Improving a two-helix minibinder against an ArnR1-like winged helix-turn-helix domain

The target here is an ArnR1-like winged helix-turn-helix domain-containing protein, and the sequence below may be just one domain of it. Folds of this family are best known for binding DNA.

Target sequence: MFKRGGVEKFLLTFIRYNARELPQHKIIDFAGSGSFYQNVEHLKRLGLIEETVCFSEEKGVRVKCVRLTDKGVQVVERLRELRELVFGRPL

The binder is a 70-residue minibinder built from two helices joined by a short loop. Helix 1 includes positions 9 to 31, and helix 2 includes positions 38 to 60.

Starting binder sequence: MSEVELIAEEFLYPQRRMYDILREIARLLAEDGFDSEDQEVIYQFVYEVAVDFAEYFIYAIEELLREEEQ

Predicted complex (target, then binder):
Amino acid sequence: MFKRGGVEKFLLTFIRYNARELPQHKIIDFAGSGSFYQNVEHLKRLGLIEETVCFSEEKGVRVKCVRLTDKGVQVVERLRELRELVFGRPL
Amino acid sequence: MSEVELIAEEFLYPQRRMYDILREIARLLAEDGFDSEDQEVIYQFVYEVAVDFAEYFIYAIEELLREEEQ
Repeated sequence: MFKRGGVEKFLLTFIRYNARELPQHKIIDFAGSGSFYQNVEHLKRLGLIEETVCFSEEKGVRVKCVRLTDKGVQVVERLRELRELVFGRPL
Repeated sequence: MSEVELIAEEFLYPQRRMYDILREIARLLAEDGFDSEDQEVIYQFVYEVAVDFAEYFIYAIEELLREEEQ
């Protein structure tokens, strides 16, 4: 059985919101909580993301956030290029 | 160059570029080395990307064929 919305969908959230750092709940909303918790430690180990704390305008408080490392930005940019190649636009 | 050859080039270039981009992603993921656990995650990630874009690529082919029917 194939898993959908896995690690790729996690990273595509940063393209969706055109941001390098996002509240965790936005990633969970887009990619699903199972995908988030399954992949967050692996993406950290691969050096693509780091866990942070940032202000959420939606919630009006500081919340758990995920920020792309420099390496993570490069991977996300390759994903953006790939999607533009096929459809002429990002998500 | 014939119309058929021009159509083939339009489909072949995106496919070749897609492969190159996937290779670049795999290279970046493996850049700092990895063990067997990382290998499984990297393969799953590359597989998910490849499947996702194969679906989009098929859509592009269908649009081009639809133009030929005009």

As for how it sits, the model can't place this starting binder on the target with any confidence, so there are no trustworthy starting contacts to describe. Everything below, structures and rankings alike, is a model's prediction and not a measurement. Each design is compared with the parent sequence, meaning the best-ranked sequence so far, and its mutations are carried forward only if it replaces that parent.

The first design combines P14K, in helix 1, with V41L, in helix 2. Without a reliable parent pose, nothing can be said about what Pro14 or Val41 touched. The design ranks far better and becomes the parent sequence. There is now a pose to read: the Lys14 side chain hydrogen-bonds to the backbone of target Leu85 and packs against that residue, while Leu41 rests on target Phe2, His42, Arg45 and Leu46. Proline fits poorly inside a helix and leucine offers more greasy surface than valine, so either change could plausibly help, but they were not tested apart.

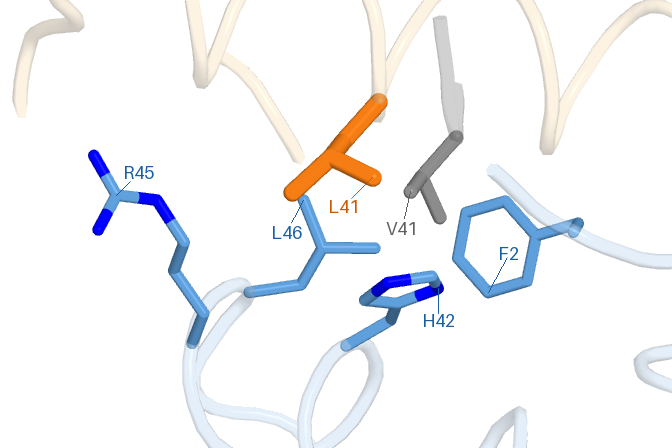
V41L on helix 2, with the old side chain in gray, the new one in orange and target residues Phe2, His42, Arg45 and Leu46 in blue. Here and below, any dashes link polar atoms that lie close in one sampled model; only those that persist from model to model count as bonds in the text.

Next comes I21Y + V49M + Y56E. In the parent, Ile21 (helix 1) packs against target Arg78, Glu81 and Leu82. On helix 2, Val49 lies against target Leu79, and Tyr56 covers target Val86 and Phe87. The predicted effect is strongly negative, so the parent is kept. Tyr21 loses Arg78, Met49 adds Glu8, and Glu56 forms a salt bridge with target Arg83 but holds only Phe87 of its former pair. Perhaps a charged side chain is a poor trade for an aromatic one beside Val86 and Phe87, though three mutations share this result.

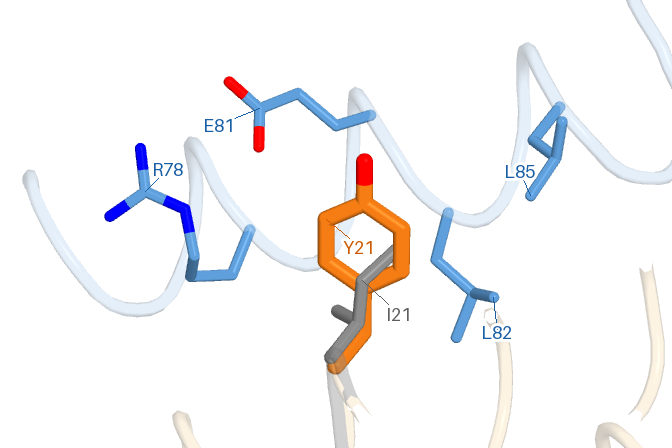
I21Y on helix 1, shown with target residues Arg78, Glu81, Leu82 and Leu85.

I25M + V46A follows. Ile25, on helix 1, packs against target Arg78, whereas Val46, on helix 2, has no steady contact with the target. This design ranks far worse and is dropped. The confident pose disappears, so there are no new contacts to compare, and the old ones don't explain why the loss is so large.

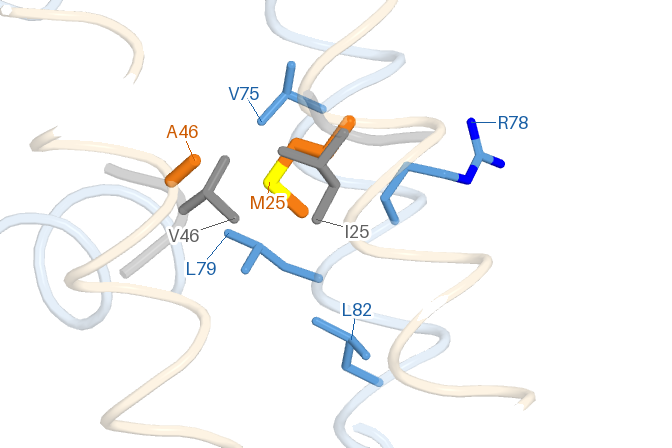
I25M and V46A, shown with target residues Val75, Arg78, Leu79 and Leu82.

L29F + E48L changes one position on each helix. Leu29, near the end of helix 1, sits against target Leu48; Glu48, on helix 2, lies against target Arg4 and Val7. The pair ranks worse, and the parent sequence is unchanged. Phe29 actually reaches more of the target, touching Leu46, Leu48 and Lys71, while Leu48 of the binder meets Phe2 and Arg4. A likely cost is the loss of a negative charge next to the positive Arg4, which the extra greasy contact doesn't appear to repay.

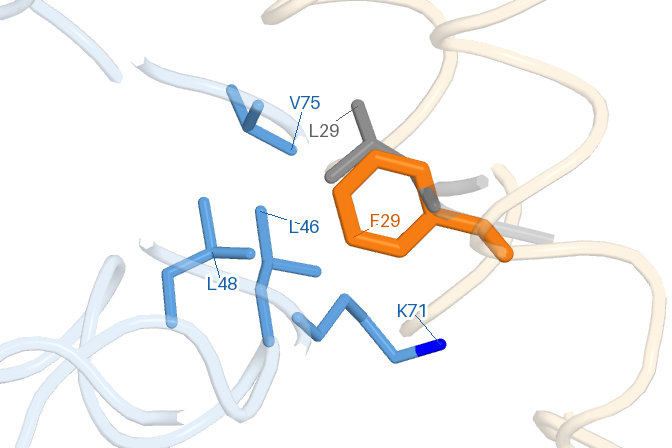
L29F on helix 1, shown with target residues Leu46, Leu48, Lys71 and Val75.

In I42A + D52L, both mutations are on helix 2. Ile42 only grazes target Leu46. Asp52 packs against target Glu8, which puts two negative charges close together. Here the predicted effect is positive, and both mutations are carried forward. Ala42 still just grazes Leu46, and Leu52 keeps its place against Glu8 without the matching charge. Relieving that repulsion is a reasonable explanation, even though the binder's Asp35 loses a salt bridge with target Arg45 and Tyr56 lets go of Val86.

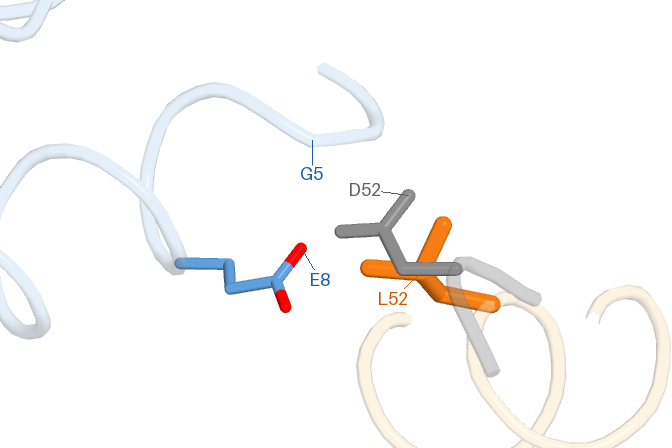
D52L on helix 2, shown with target residues Gly5 and Glu8.

M18R + L41M + A42V starts from that new parent. Met18, on helix 1, packs against target Leu82 and Leu85. Leu41 covers Phe2, His42 and Leu46, and Ala42 makes its slight contact with Leu46. The design ranks far worse and is set aside. Arg18 keeps Leu82 but not Leu85, Met41 swaps Phe2 for Arg45, and Val42 does no more than alanine did. A charged arginine probably suits a pair of leucines less well than methionine does, but the share of each mutation is unknown.

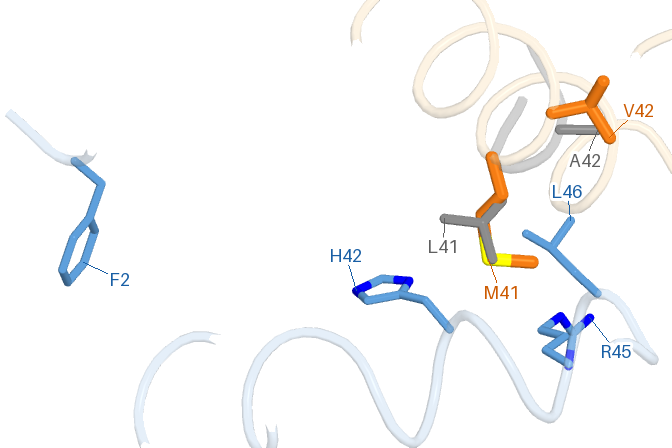
L41M and A42V on helix 2, shown with target residues Phe2, His42, Arg45 and Leu46.

V49L + Y59R is another pair on helix 2. Val49 packs against target Leu79, and Tyr59 has no steady partner on the target. The model ranks this design better, so Leu49 and Arg59 join the parent sequence. Oddly, Leu49 touches Leu79 less than valine did, and Arg59 touches nothing steadily. The gains are at neighboring positions: Phe53 now reaches Leu79, and Tyr56 packs against target Glu8 and hydrogen-bonds to it. Why these two mutations should bring that about is not clear from the contacts.

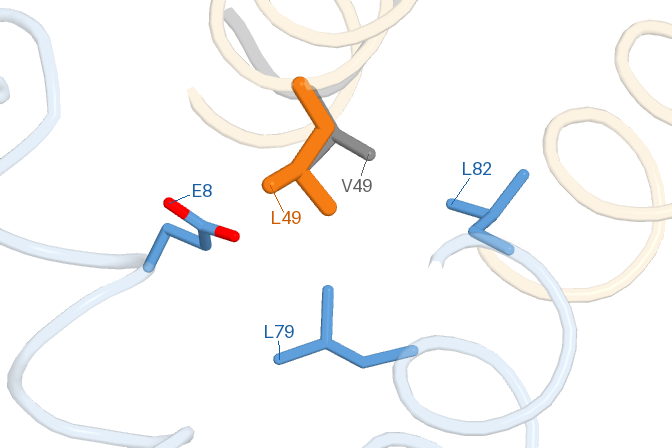
V49L on helix 2, shown with target residues Glu8, Leu79 and Leu82.

L29A + E31S works at the end of helix 1. Leu29 packs against target Leu48, and Glu31 has no steady contact. The ranking is about the same as the parent's, and the parent is retained. Ala29 makes only slight contact with Leu46 and Lys71, while Ser31 gains a hydrogen bond to Lys71. One possibility is that the lost greasy surface and the new polar contact roughly cancel.

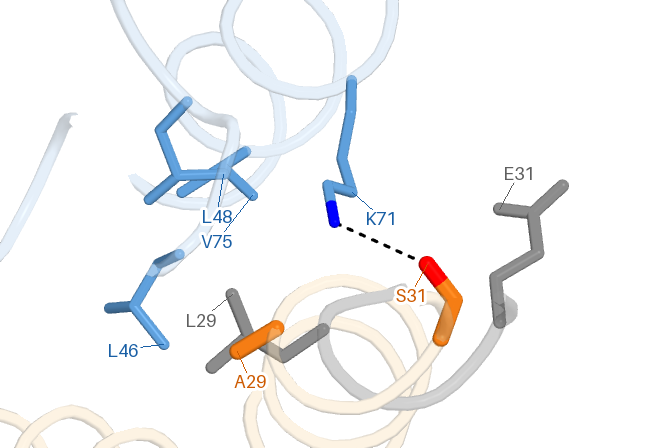
L29A and E31S on helix 1, shown with target residues Leu46, Leu48, Lys71 and Val75.

Y56E + A60V brings the glutamate at 56 back in a different setting. Tyr56 now hydrogen-bonds to target Glu8 and packs against both Glu8 and Phe87; Ala60, a turn further along helix 2, only brushes Val86. The predicted effect is negative, and neither mutation is kept. Glu56 holds on to Phe87 but loses Glu8 entirely, and Val60 finds no steady partner. A negative side chain near the negative Glu8 is the likely problem.

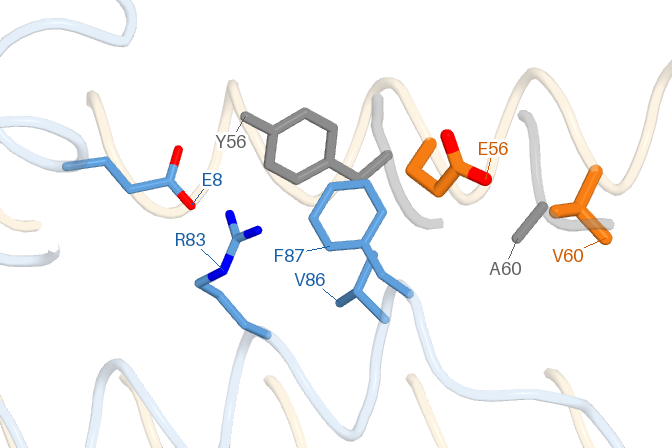
Y56E and A60V on helix 2, shown with target residues Glu8, Arg83, Val86 and Phe87.

S2T + Y56E pairs the same glutamate with a very mild change. Ser2 lies in the loose start of the chain and touches nothing steadily, while Tyr56 has the Glu8 and Phe87 contacts just described. This design also ranks worse, and the parent stands. Thr2 is as idle as serine was. Glu56 packs against Val86 and Phe87, but the contact with Glu8 is gone again. With so quiet a companion, the loss points more directly at position 56, and the same clash of charge would account for it.

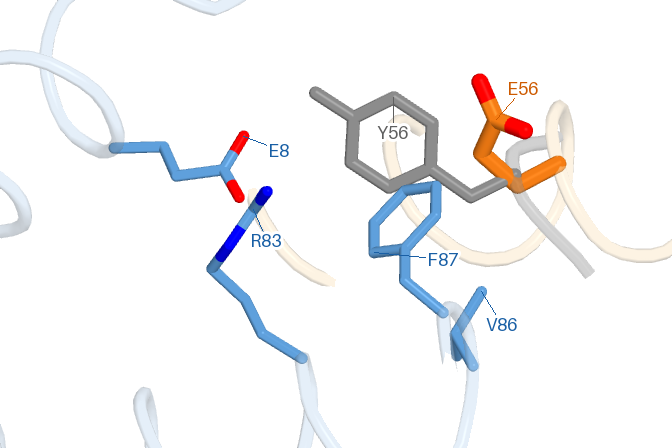
Y56E on helix 2, shown with target residues Glu8, Arg83, Val86 and Phe87.

L49F + L52F puts two phenylalanines on helix 2. Leu49 barely meets target Leu79, and Leu52 packs against Glu8. The result ranks far worse, so both leucines stay. Phe49 gains Val7, Glu8 and Leu79, and Phe52 still lies on Glu8, yet the surroundings suffer: Phe53 loses Glu8, Tyr56 loses its hydrogen bond to Glu8, and the binder's Glu48 ends up near that same negative residue. Two large rings may simply be too much bulk for this spot.

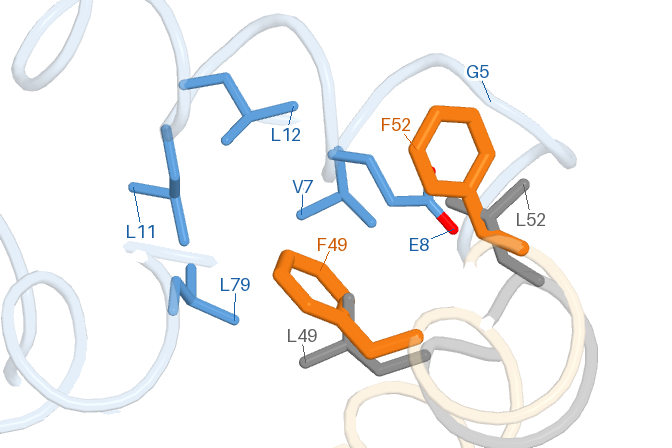
L49F and L52F on helix 2, shown with target residues Gly5, Val7, Glu8, Leu11, Leu12 and Leu79.

I21F + E48K changes both helices. Ile21 packs against target Arg78, Glu81 and Leu82. Glu48 lies against Arg4, and its side chain hydrogen-bonds to the backbone of Gly5. The design ranks far worse and is not adopted. With no reliable pose left, the reason has to come from the parent's contacts: a lysine at 48 would bring a positive charge toward the positive Arg4. Whether Phe21 also does harm can't be separated out.

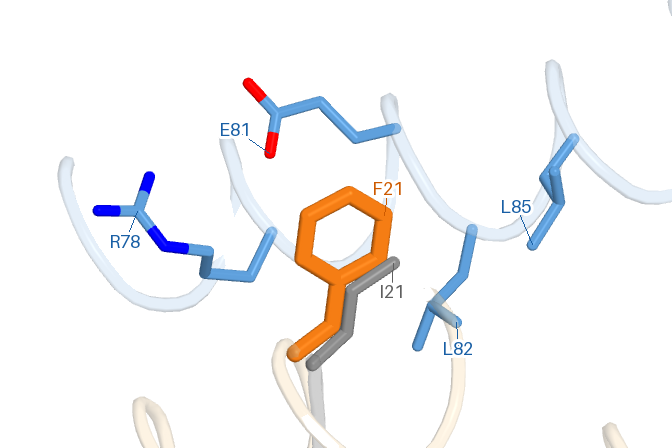
I21F on helix 1, shown with target residues Arg78, Glu81, Leu82 and Leu85.

I25Y + E48W tries large aromatics at two positions. Ile25 packs against target Arg78, and Glu48 has the Arg4 and Gly5 contacts described above. The predicted effect is strongly negative, and the parent is unchanged. The model again loses its confident placement. Tryptophan can't supply the negative charge that glutamate offers Arg4, which may be part of the reason, but Tyr25 is an equally open suspect.

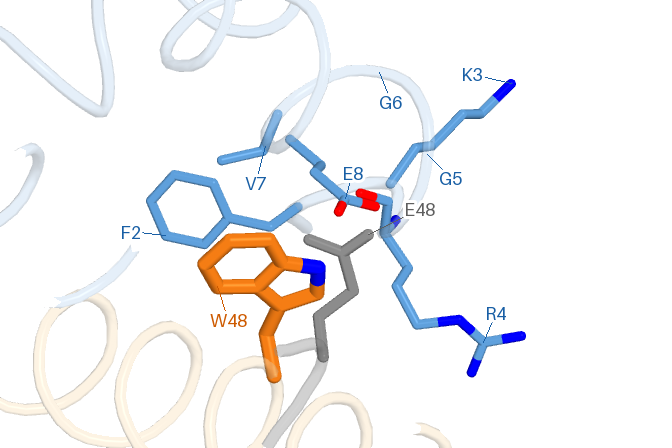
E48W on helix 2, shown with target residues Phe2, Lys3, Arg4, Gly5, Gly6, Val7 and Glu8.

E9A + I25M + L28I is entirely on helix 1. Glu9 touches nothing steadily, Ile25 packs against target Arg78, and Leu28 lies on Gln74 and Val75. This one ranks better, and all three mutations enter the parent sequence. Met25 now covers Val75 as well as Arg78, and Ile28 adds Arg78 to its two earlier partners. Leu22 also settles on Leu82, and the backbone of Leu29 hydrogen-bonds to Lys71. The wider greasy contact probably helps. I25M did badly earlier alongside V46A, so that earlier loss can't be blamed on Met25 in every setting.

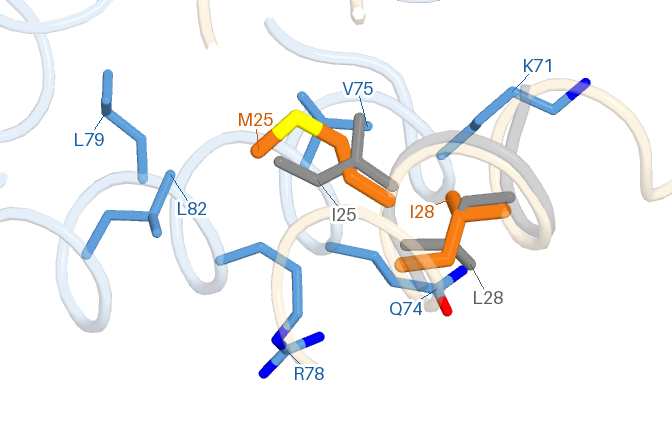
I25M and L28I on helix 1, shown with target residues Lys71, Gln74, Val75, Arg78, Leu79 and Leu82.

D32L + D38Y + L49V touches the loop and helix 2. Asp32, in the loop, forms a salt bridge with target Lys71; Asp38, early in helix 2, forms one with Arg45; Leu49 makes slight contact with Val7 and Glu8. The trio ranks worse and is discarded. Leu32 has no steady contact, Tyr38 packs against Leu46 and hydrogen-bonds to Lys71, and Val49 returns to Leu79. Giving up two salt bridges to positive target residues is the most natural explanation.

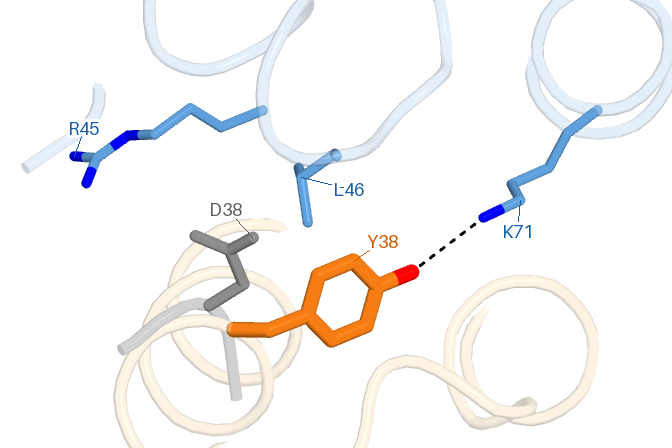
D38Y on helix 2, shown with target residues Arg45, Leu46 and Lys71.

R17A + F57L + A60V trims two side chains and enlarges a third. Arg17, on helix 1, packs against target Leu85. On helix 2, Phe57 packs against Val86, and Ala60 has no steady contact. The model ranks the design better, and all three mutations are carried forward. Ala17 and Leu57 keep their predecessors' partners, Val60 now packs against Phe87, and Met18 picks up Val86. The added greasy contact near Val86 and Phe87 may explain the gain, with no way to divide the credit.

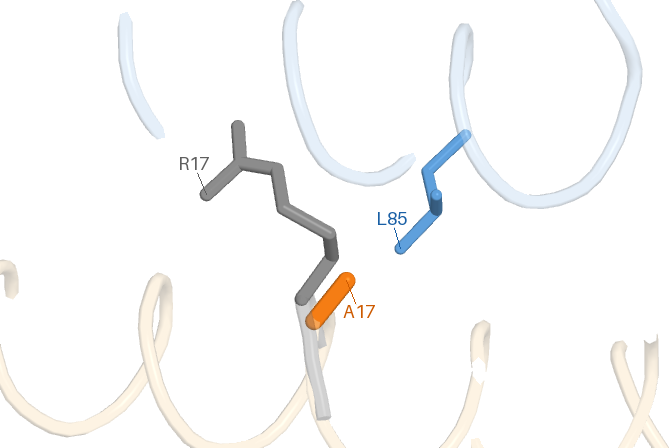
R17A on helix 1, shown with target residue Leu85.

I21L + L57E makes a subtle change on helix 1 and a drastic one on helix 2. Ile21 packs against target Arg78, Glu81 and Leu82, and Leu57 against Val86. The design ranks far worse, leaving the parent in place. Leu21 loses Arg78, and Glu57 only grazes Val86. A charged side chain facing a greasy valine is the likelier culprit, though this design alone doesn't clear Leu21.

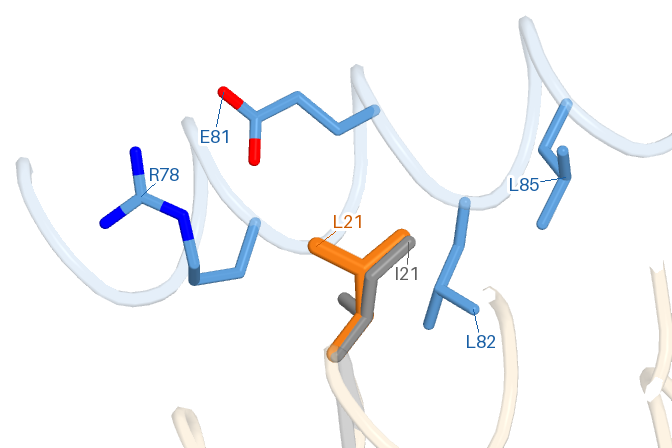
I21L on helix 1, shown with target residues Arg78, Glu81, Leu82 and Leu85.

E24Q + E31F + L52F covers three positions. On helix 1, Glu24 packs against target Arg78, and Glu31 slightly touches Lys71 and Gln74. On helix 2, Leu52 packs against Glu8. The predicted effect is strongly negative, and the parent is kept. Gln24 and Phe52 retain their partners, but Phe31 has none, and Met18 loses both Leu85 and Val86. Glutamine gives up a negative charge beside Arg78, and Phe52 again adds bulk; either could contribute.

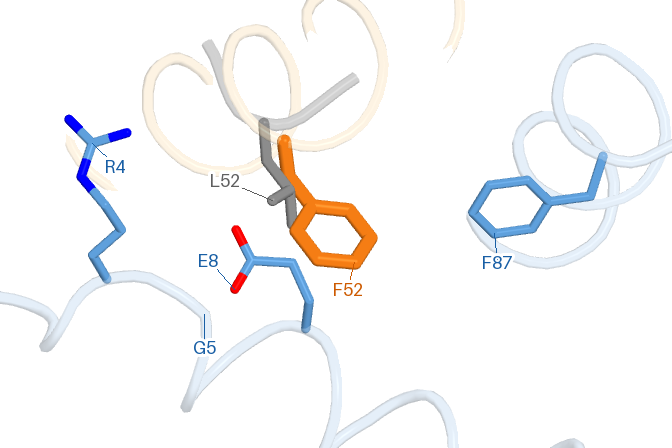
L52F on helix 2, shown with target residues Arg4, Gly5, Glu8 and Phe87.

E31A + F53Y pairs a trimmed side chain with an added hydroxyl. Glu31 has its slight contacts with Lys71 and Gln74, while Phe53, on helix 2, packs against Glu8, Leu79, Leu82 and Arg83. The ranking barely moves, so the parent is retained. Ala31 touches nothing steadily. Tyr53 keeps all four of phenylalanine's partners and adds hydrogen bonds to Glu8 and Arg83, but Met18 loses Leu85 and Val86, and Tyr56 no longer packs against Glu8. Gains and losses may balance out.

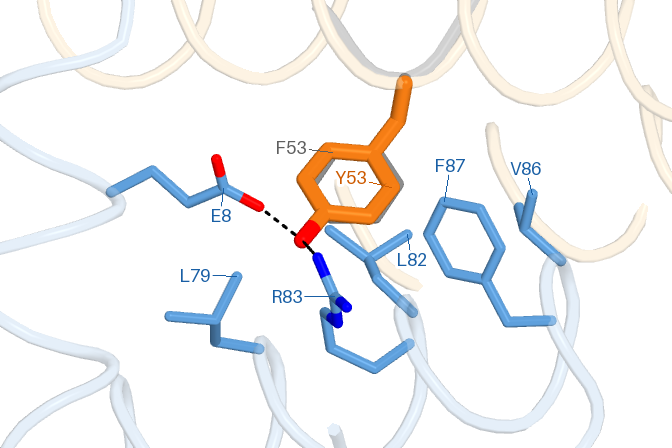
F53Y on helix 2, shown with target residues Glu8, Leu79, Leu82, Arg83, Val86 and Phe87.

The best design overall is therefore the one that introduced R17A + F57L + A60V on top of the earlier accepted mutations. It is predicted to rank far better than the starting binder, and its modelled interface is confident.

Best binder sequence: MSEVELIAAEFLYKQRAMYDILREMARILAEDGFDSEDQELAYQFVYELAVLFAEYLIRVIEELLREEEQ

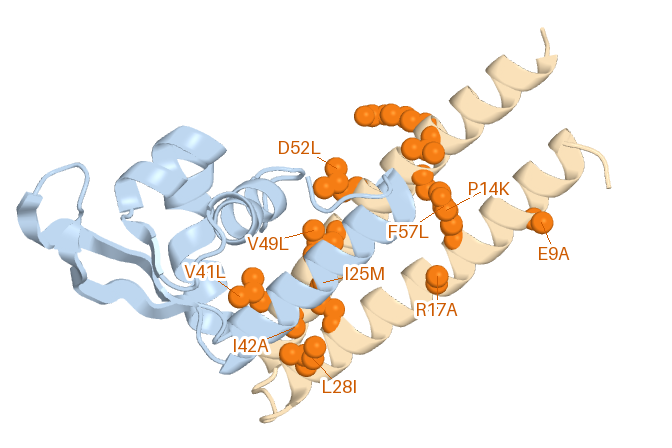
The whole complex, with the target in pale blue, the binder in pale orange and the side chains that differ from the start as orange spheres.

What does this target want from a binder? The predictions favor a greasy core with charges placed around it. On helix 1, Met18, Ile21, Leu22, Met25 and Ile28 cover a strip running from target Gln74 to Val86. Ile21 looks particularly hard to replace: tyrosine, phenylalanine and leucine all appeared in designs that ranked far worse, though always in company. Arginine at 18 fared just as badly, with the same caveat. Position 29 tolerates alanine, and position 31 tolerates serine or alanine.

On helix 2, Leu41 and Phe45 cover the area around target Phe2 and Leu46, while Leu57 and Val60 meet Val86 and Phe87. Keep these side chains greasy. At 52, leucine is favored beside Glu8: aspartate brings a like charge, and both designs with phenylalanine there ranked far worse. Position 53 accepts phenylalanine or tyrosine about equally. Tyr56 is the best-supported choice, since glutamate ranked worse in all three of its designs, one of them with an almost silent partner. Position 49 is less clear, but leucine did better than methionine, phenylalanine or valine in the mixtures tried.

Negative side chains belong next to the target's positive ones: Asp32 by Lys71, Asp38 by Arg45, Glu55 by Arg4 and Glu24 by Arg78. Glu48 is also worth keeping, since leucine, lysine and tryptophan all appeared in losing designs, although the best design's pose shows no steady contact there. Lys14 suits the other end of the site, where it reaches the backbone of Leu85.

What to avoid, then, is negative charge near Glu8 or Val86, extra aromatic bulk at 49 and 52, and the loss of acids that face arginine or lysine. Most of these mutations were tested in groups, so treat each lesson as a good first guess to test singly.